Mutations in an antibody Fv designed against a Paenibacillus PemK/MazF family toxin

The target was a type II toxin-antitoxin system PemK/MazF family toxin from Paenibacillus, possibly a single domain of it.

Target sequence: MLILPKDIYEVYREYNDDPSEGKRRPNLVIYVDGDDVYCLPITGTSPNKPPRHKDDYWKLEIEGWRDSQLTKRSWLLVNQAKIIDREDIERIHYIGPLQDEDWERLLLKNEEYENFLIELSKNRRVRSNKRSKSQ

Starting Fv, with VH and VL each numbered sequentially: VH: EVQLVESGGGLVQPGGSLRLSCAASGFDFYYYAMHWVRQAPGKGLEWVAYIQTGSGDTSYADSVKGRFTISADTSKNTAYLQMNSLRAEDTAVYYCARPNLEYLLVLDYWGQGTLVTVSS VL: DIQMTQSPSSLSASVGDRVTITCRASQSIDNKLAWYQQKPGKAPKLLIYSASNLESGVPSRFSGSRSGTDFTLTISSLQPEDFATYYCQQTDDWPLTFGQGTKVEIK

Folding the sequences together gives this model.
Amino acid sequence: MLILPKDIYEVYREYNDDPSEGKRRPNLVIYVDGDDVYCLPITGTSPNKPPRHKDDYWKLEIEGWRDSQLTKRSWLLVNQAKIIDREDIERIHYIGPLQDEDWERLLLKNEEYENFLIELSKNRRVRSNKRSKSQ
Amino acid sequence: EVQLVESGGGLVQPGGSLRLSCAASGFDFYYYAMHWVRQAPGKGLEWVAYIQTGSGDTSYADSVKGRFTISADTSKNTAYLQMNSLRAEDTAVYYCARPNLEYLLVLDYWGQGTLVTVSS
Amino acid sequence: DIQMTQSPSSLSASVGDRVTITCRASQSIDNKLAWYQQKPGKAPKLLIYSASNLESGVPSRFSGSRSGTDFTLTISSLQPEDFATYYCQQTDDWPLTFGQGTKVEIK
């Protein structure tokens, strides 16, 4: 089966805090490297505005969710990229393609996230240096 | 070194307006939110307003909604608080504060404050 | 809104004393609580976040703990520079809300 970037598949995923409990969740394919499929999870849970948790800022609305064959308003979890095995995706349902406008919005949001990670890394290094000096 | 410097406080009559500034340095202003928190003389701390500087998203305390406007200029690394229809109960020292990047409601750096006095 | 009830309003203590300040949330906030120190004429300074995590550069004589909706700031051996007003703040939800403060004075 051909797995391509911009395609959305329904994928089973266990909750981290209860491995006996699971949820089928849409995942956007962003990159494929052999058997490793790089995905962003999709949620139906809207972000808090203003943000209450760090993840709220990194939810990106899929404006064309209907044309992508999603069943409700949905958000990409830009900060939660995961690698999924090709075999696991091939056993699950294809949903539809992300629309080009949503893909372009994702590229911009992902660039923002990558730059945020750089700023976070600088902030953590400064705090670490202060802790070392105080020892 | 992270620094936040407030300015623009002063004496104003009830119903008047003031604009406060918070000049930021020592970090990439775009990726942080900014808060205003005030403290009436001899009183505790009261949160006033928030802006996510990159997105422009804002939030306000109920006590100031419709009268105060928070804004930011990323090219100047400066946040602003436009205060209109001022009341005696708005008299306070106004602090700007930067939230932690990971703990969004935790205020890890504060400016020195600027005093606003609303008196007839 | 989440109300934070802080006690005592003030206390008098001597250098070397163990000082305990409490803060109660009106609802469950998990561990999402910060403590600030404010000296006269100065801005507040973050001491503790997430109930028990010490901010960088804060002396180890400061500690925080949680039991349900009750939170405690402890200074194990009070120093001259610790005479200040202390505030708790819930960090769980909007609007940000603070306790009314606890003034620690020289006995």

All structures and effects on binding were derived by computation, not by experiment.

Candidate 1. The predicted effect of VH V106->A on binding was negative. Neither side chain made a stable target contact, but VH Y32 lost its hydrogen bond to target E119 and VH L101 stopped touching that residue. The valine may therefore have supported CDR-H3 from within.

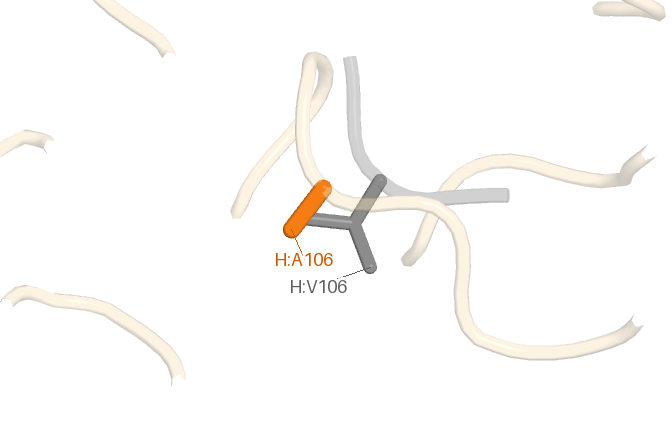
VH V106->A, with the old side chain gray and the new orange; target residues, blue in other close-ups, are too distant to appear. In every panel, a dashed line is a polar contact in that particular model; only those that persist from model to model count as bonds in the text.

Candidate 2. VH L104->Y was predicted to leave the interaction essentially unchanged. The CDR-H3 leucine lay against target P51, H53 and K54. Tyrosine traded H53 for Y57, apparently an even exchange, and was not retained.

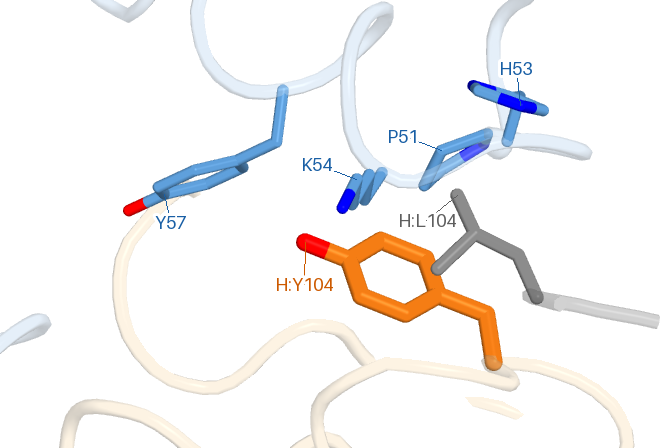
VH L104->Y with target P51, H53, K54 and Y57.

Candidate 3. For modelled binding, VH D57->N + E102->Y + L104->I + L105->D was strongly detrimental. The Fv shifted on the target. VH Y102 replaced a salt bridge to target R124 with a hydrogen bond, and VH I104 touched only K54. Although VH N57 reached target P51, VH Y50 left both P50 and P51, and VH D108 lost its salt bridge to target R127. No single mutation could be held responsible.

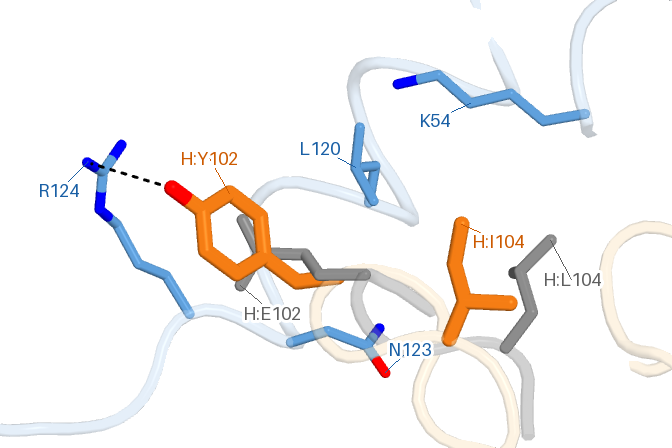
VH E102->Y and L104->I, superposed in the candidate's pose, with target K54, L120, N123 and R124.

Candidate 4. With VH Y30->R + Y32->N + Y50->R + E102->H, the predicted association deteriorated sharply, and the Fv could not be placed reliably. The mutations removed tyrosines contacting target E112, E119, P50 and P51, together with the acidic partner of R124. Added positive charge near a basic target loop may also have contributed.

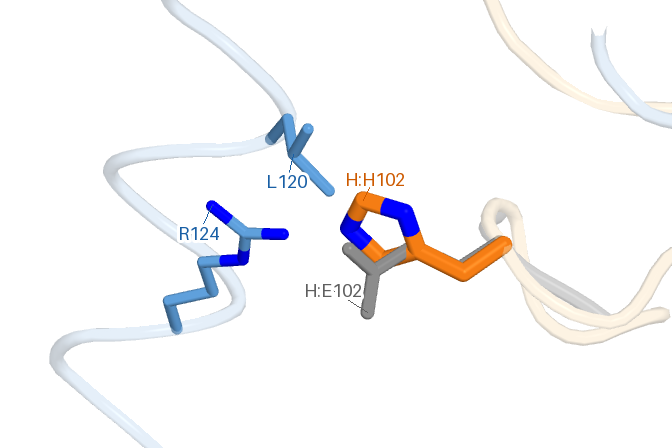
VH E102->H, overlaid on the parent's pose, with target L120 and R124.

Candidate 5. The computed effect of VH S55->N was positive, and this candidate became the parent for subsequent mutations. Neither residue at this CDR-H2 position contacted the target consistently, so the contacts did not explain the gain.

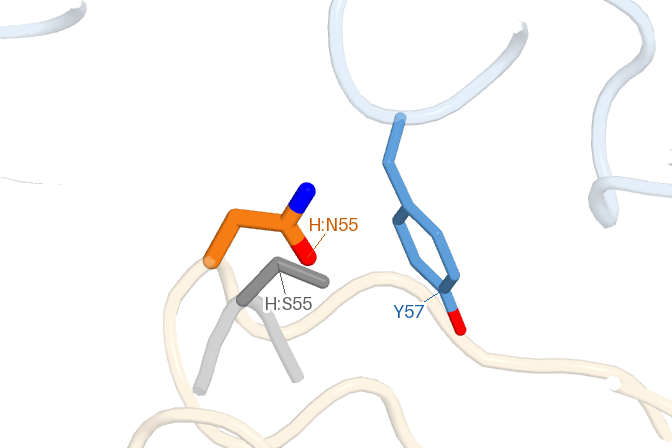
VH S55->N with target Y57.

Candidate 6. VH L104->Y, repeated in the new parent, was predicted to weaken the interaction. Here leucine already reached target Y57 as well as P51, H53 and K54, whereas tyrosine kept only P51 and K54. How well the ring fitted seemed to depend on its surroundings.

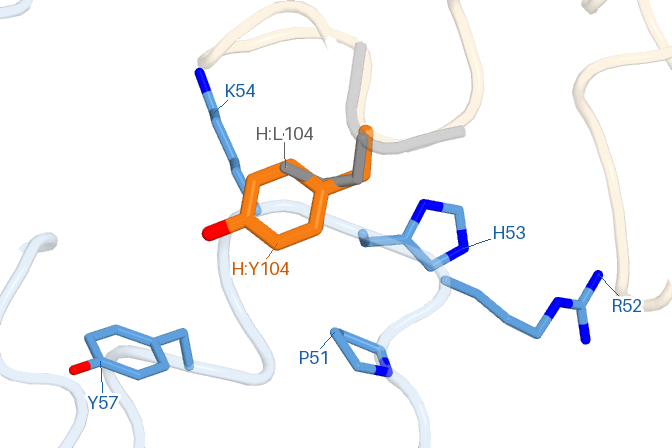
VH L104->Y with target P51, R52, H53, K54 and Y57.

Candidate 7. For predicted binding, VH L105->A was detrimental. The leucine had only grazed target P51, yet its truncation separated VH Y50 from target P50 and cost VL D92 both its backbone hydrogen bond and its salt bridge to target R52. Despite a new contact between VH N55 and target Y57, the losses suggested that the leucine helped position neighboring loops.

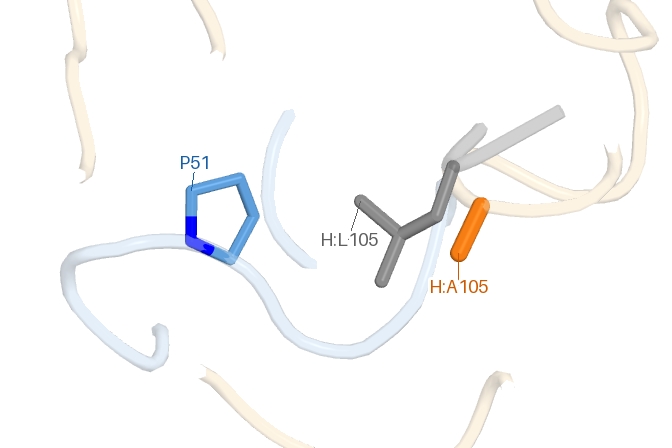
VH L105->A with target P51.

Candidate 8. With VH Y31->F, the modelled association seemed to hold, and the parent was kept. Both rings rested on target E112, N115 and F116, suggesting that the hydroxyl was dispensable in this CDR-H1 contact. VL S56 gained a hydrogen bond to the backbone of target R127 without evident benefit.

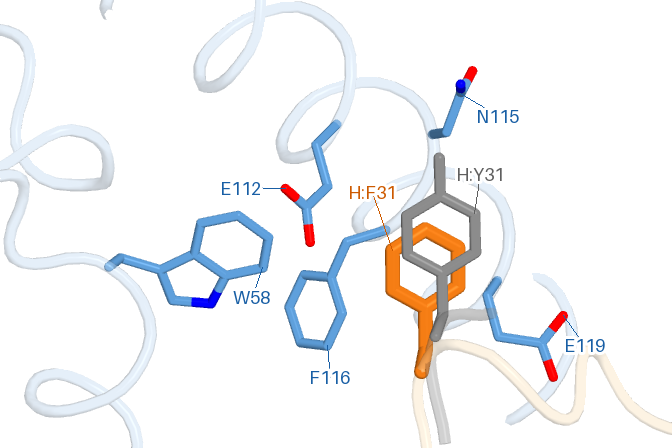
VH Y31->F with target W58, E112, N115, F116 and E119.

Candidate 9. The predicted effect of VH L101->Y + VH Y103->I + VH L104->T + VL D93->E was strongly negative. VH Y101 reached target K54 and R124 but left E119, which also lost its hydrogen bond from VH Y32. The smaller VH T104 gave up target H53, K54 and Y57. VL E93 preserved a salt bridge to target R52, but VL D92 did not. New contacts between VH E102 and target K54 evidently failed to compensate.

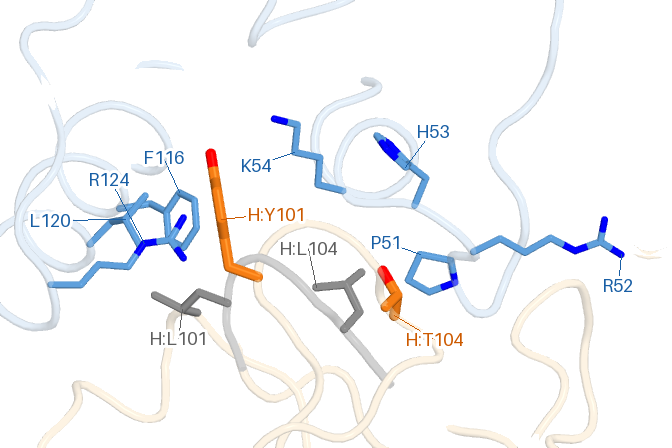
VH L101->Y and L104->T with target P51, R52, H53, K54, F116, L120 and R124.

Candidate 10. VH S59->I was predicted to weaken the interaction substantially. Both residues touched target P50, but the bulkier, branched isoleucine may have crowded this site. VH Y50 lost target P50, VH Y32 its hydrogen bond to target E119, and VL D92 its salt bridge to target R52.

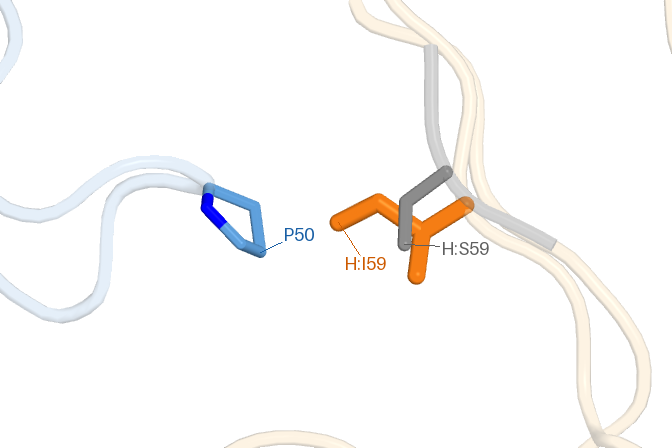
VH S59->I with target P50.

Candidate 11. For computed binding, VH Y31->G + VH Y50->G + VH D57->S + VL D92->S was highly detrimental, leaving no dependable binding orientation. Two rings were removed, one from the target helix at F116 and one from P50, along with the acidic partners of target K49 and R52. Their separate contributions were not resolved.

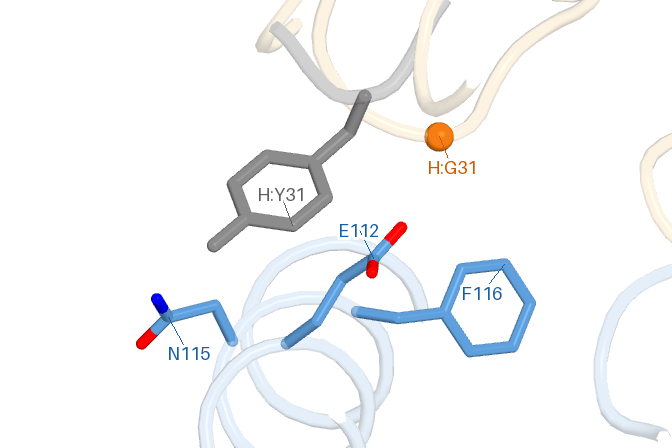
VH Y31->G with target E112, N115 and F116.

Candidate 12. With VH Y31->K + VH A33->M + VH S59->L + VL D93->Y, the predicted association deteriorated markedly. VH K31 formed a salt bridge to target E119 but relinquished E112 and F116. VH M33 reached target P51, VH L59 only brushed P50, and VL Y93 lay against target R52 without a charge to pair with it. VH Y30 and L104 also lost target E112 and K54, respectively.

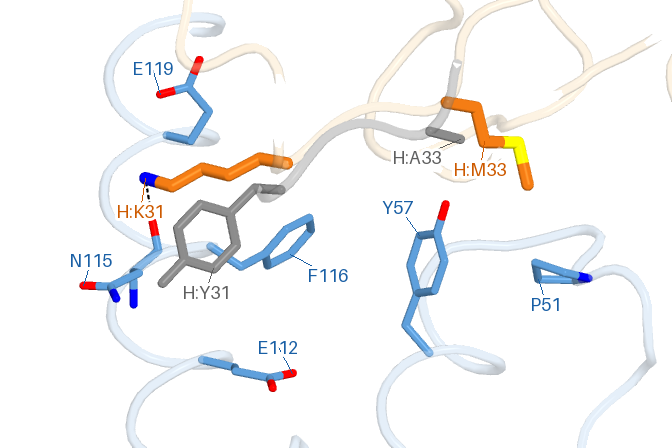
VH Y31->K and A33->M with target P51, Y57, E112, N115, F116 and E119.

Candidate 13. The predicted effect of VH Y31->F + A33->G + Q52->H + L104->Y was strongly positive, and this candidate became the parent. VH Y104 spanned target P51, R52, H53, K54 and Y57, with a backbone-to-backbone hydrogen bond to R52. VH F31 extended to target W58 and E119. VH H52 lay against target P51 and Y57, giving up the glutamine's hydrogen bond to Y57, which gained one from VH Y30. The VL D92 salt bridge to target R52 was lost.

Because neither VH Y31->F nor L104->Y had helped alone, the gain probably depended on the other two mutations or on the combination. VH G33, which made no stable contact, may have left room for the rings.

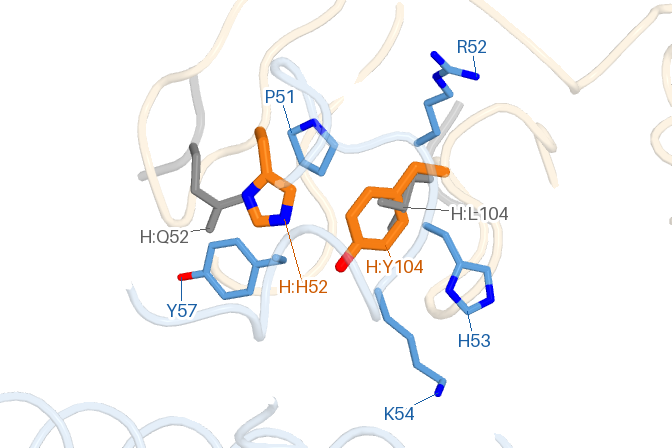
VH L104->Y and Q52->H with target P51, R52, H53, K54 and Y57.

Candidate 14. VH E102->S was predicted to leave the interaction much as it was, and was not adopted. Serine lost the salt bridge to target R124 and the contact with L120, but kept the backbone hydrogen bonds to H53 and K54 and added another hydrogen bond to K54. The charge thus appeared replaceable in this parent.

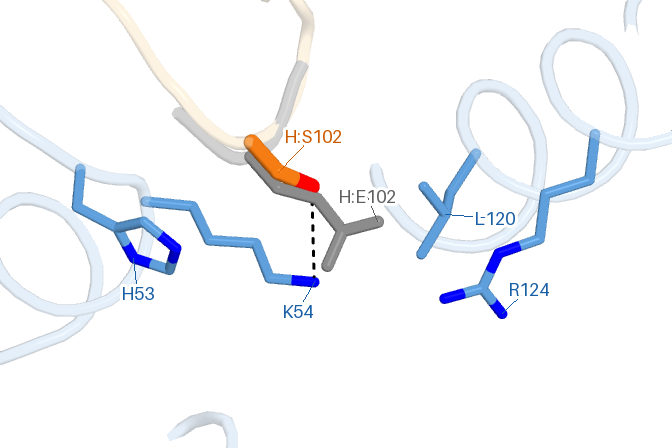
VH E102->S with target H53, K54, L120 and R124.

Candidate 15. For modelled binding, VH F27->S + Y32->K + S59->V + Y103->L was strongly detrimental. VH K32 made no stable contact where tyrosine had hydrogen-bonded to target E119 and N123, and VH L103 largely withdrew from target H53. VH S27 gained a hydrogen bond to target E119, but VH D28 lost its own. VH V59 still touched target P50 and, like the earlier isoleucine, may have been too bulky.

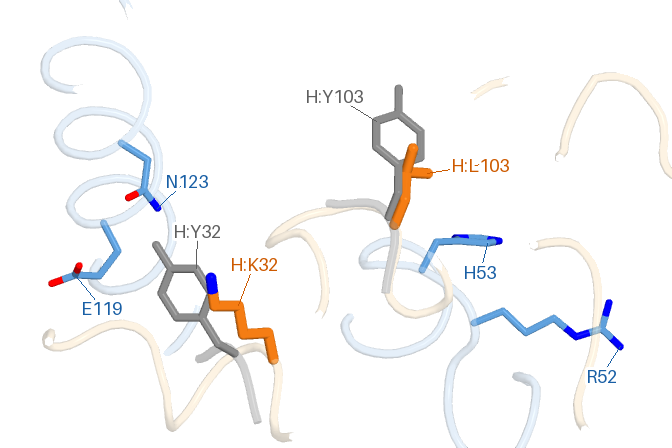
VH Y103->L and Y32->K with target R52, H53, E119 and N123.

Candidate 13 was the best design overall, carrying VH Y31->F + A33->G + Q52->H + S55->N + L104->Y. Its interface was modelled with confidence, and its predicted binding far exceeded that of the starting Fv.

Final sequence: VH: EVQLVESGGGLVQPGGSLRLSCAASGFDFYFYGMHWVRQAPGKGLEWVAYIHTGNGDTSYADSVKGRFTISADTSKNTAYLQMNSLRAEDTAVYYCARPNLEYYLVLDYWGQGTLVTVSS VL: DIQMTQSPSSLSASVGDRVTITCRASQSIDNKLAWYQQKPGKAPKLLIYSASNLESGVPSRFSGSRSGTDFTLTISSLQPEDFATYYCQQTDDWPLTFGQGTKVEIK

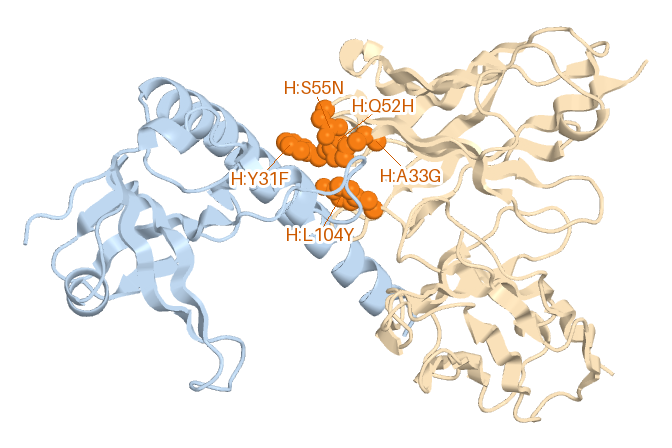
The final complex, with the target pale blue, the Fv pale orange and the mutated side chains as orange spheres.

Overall, the predictions favored a binder that engaged two target surfaces together. On the helix from E112 to R127, they favored an aromatic ring at VH 31 against F116, VH Y32 hydrogen-bonded to E119, and VH L101 against F116 and L120. Around target K49 to Y57, they favored rings at VH 50 and VL 94 against P50, and VH Y104 when accompanied by F31, G33 and H52. Acidic residues at VH 57, VL 93 and VL 55 matched target K49, R52 and R127, respectively, although these were not tested singly. VH 102 could be glutamate or serine, both preserving backbone bonds to target H53 and K54.

The predictions disfavored larger aliphatic residues at VH 59, truncation of VH L105 or V106 to alanine, and combinations that replaced contacting rings with glycine or basic residues.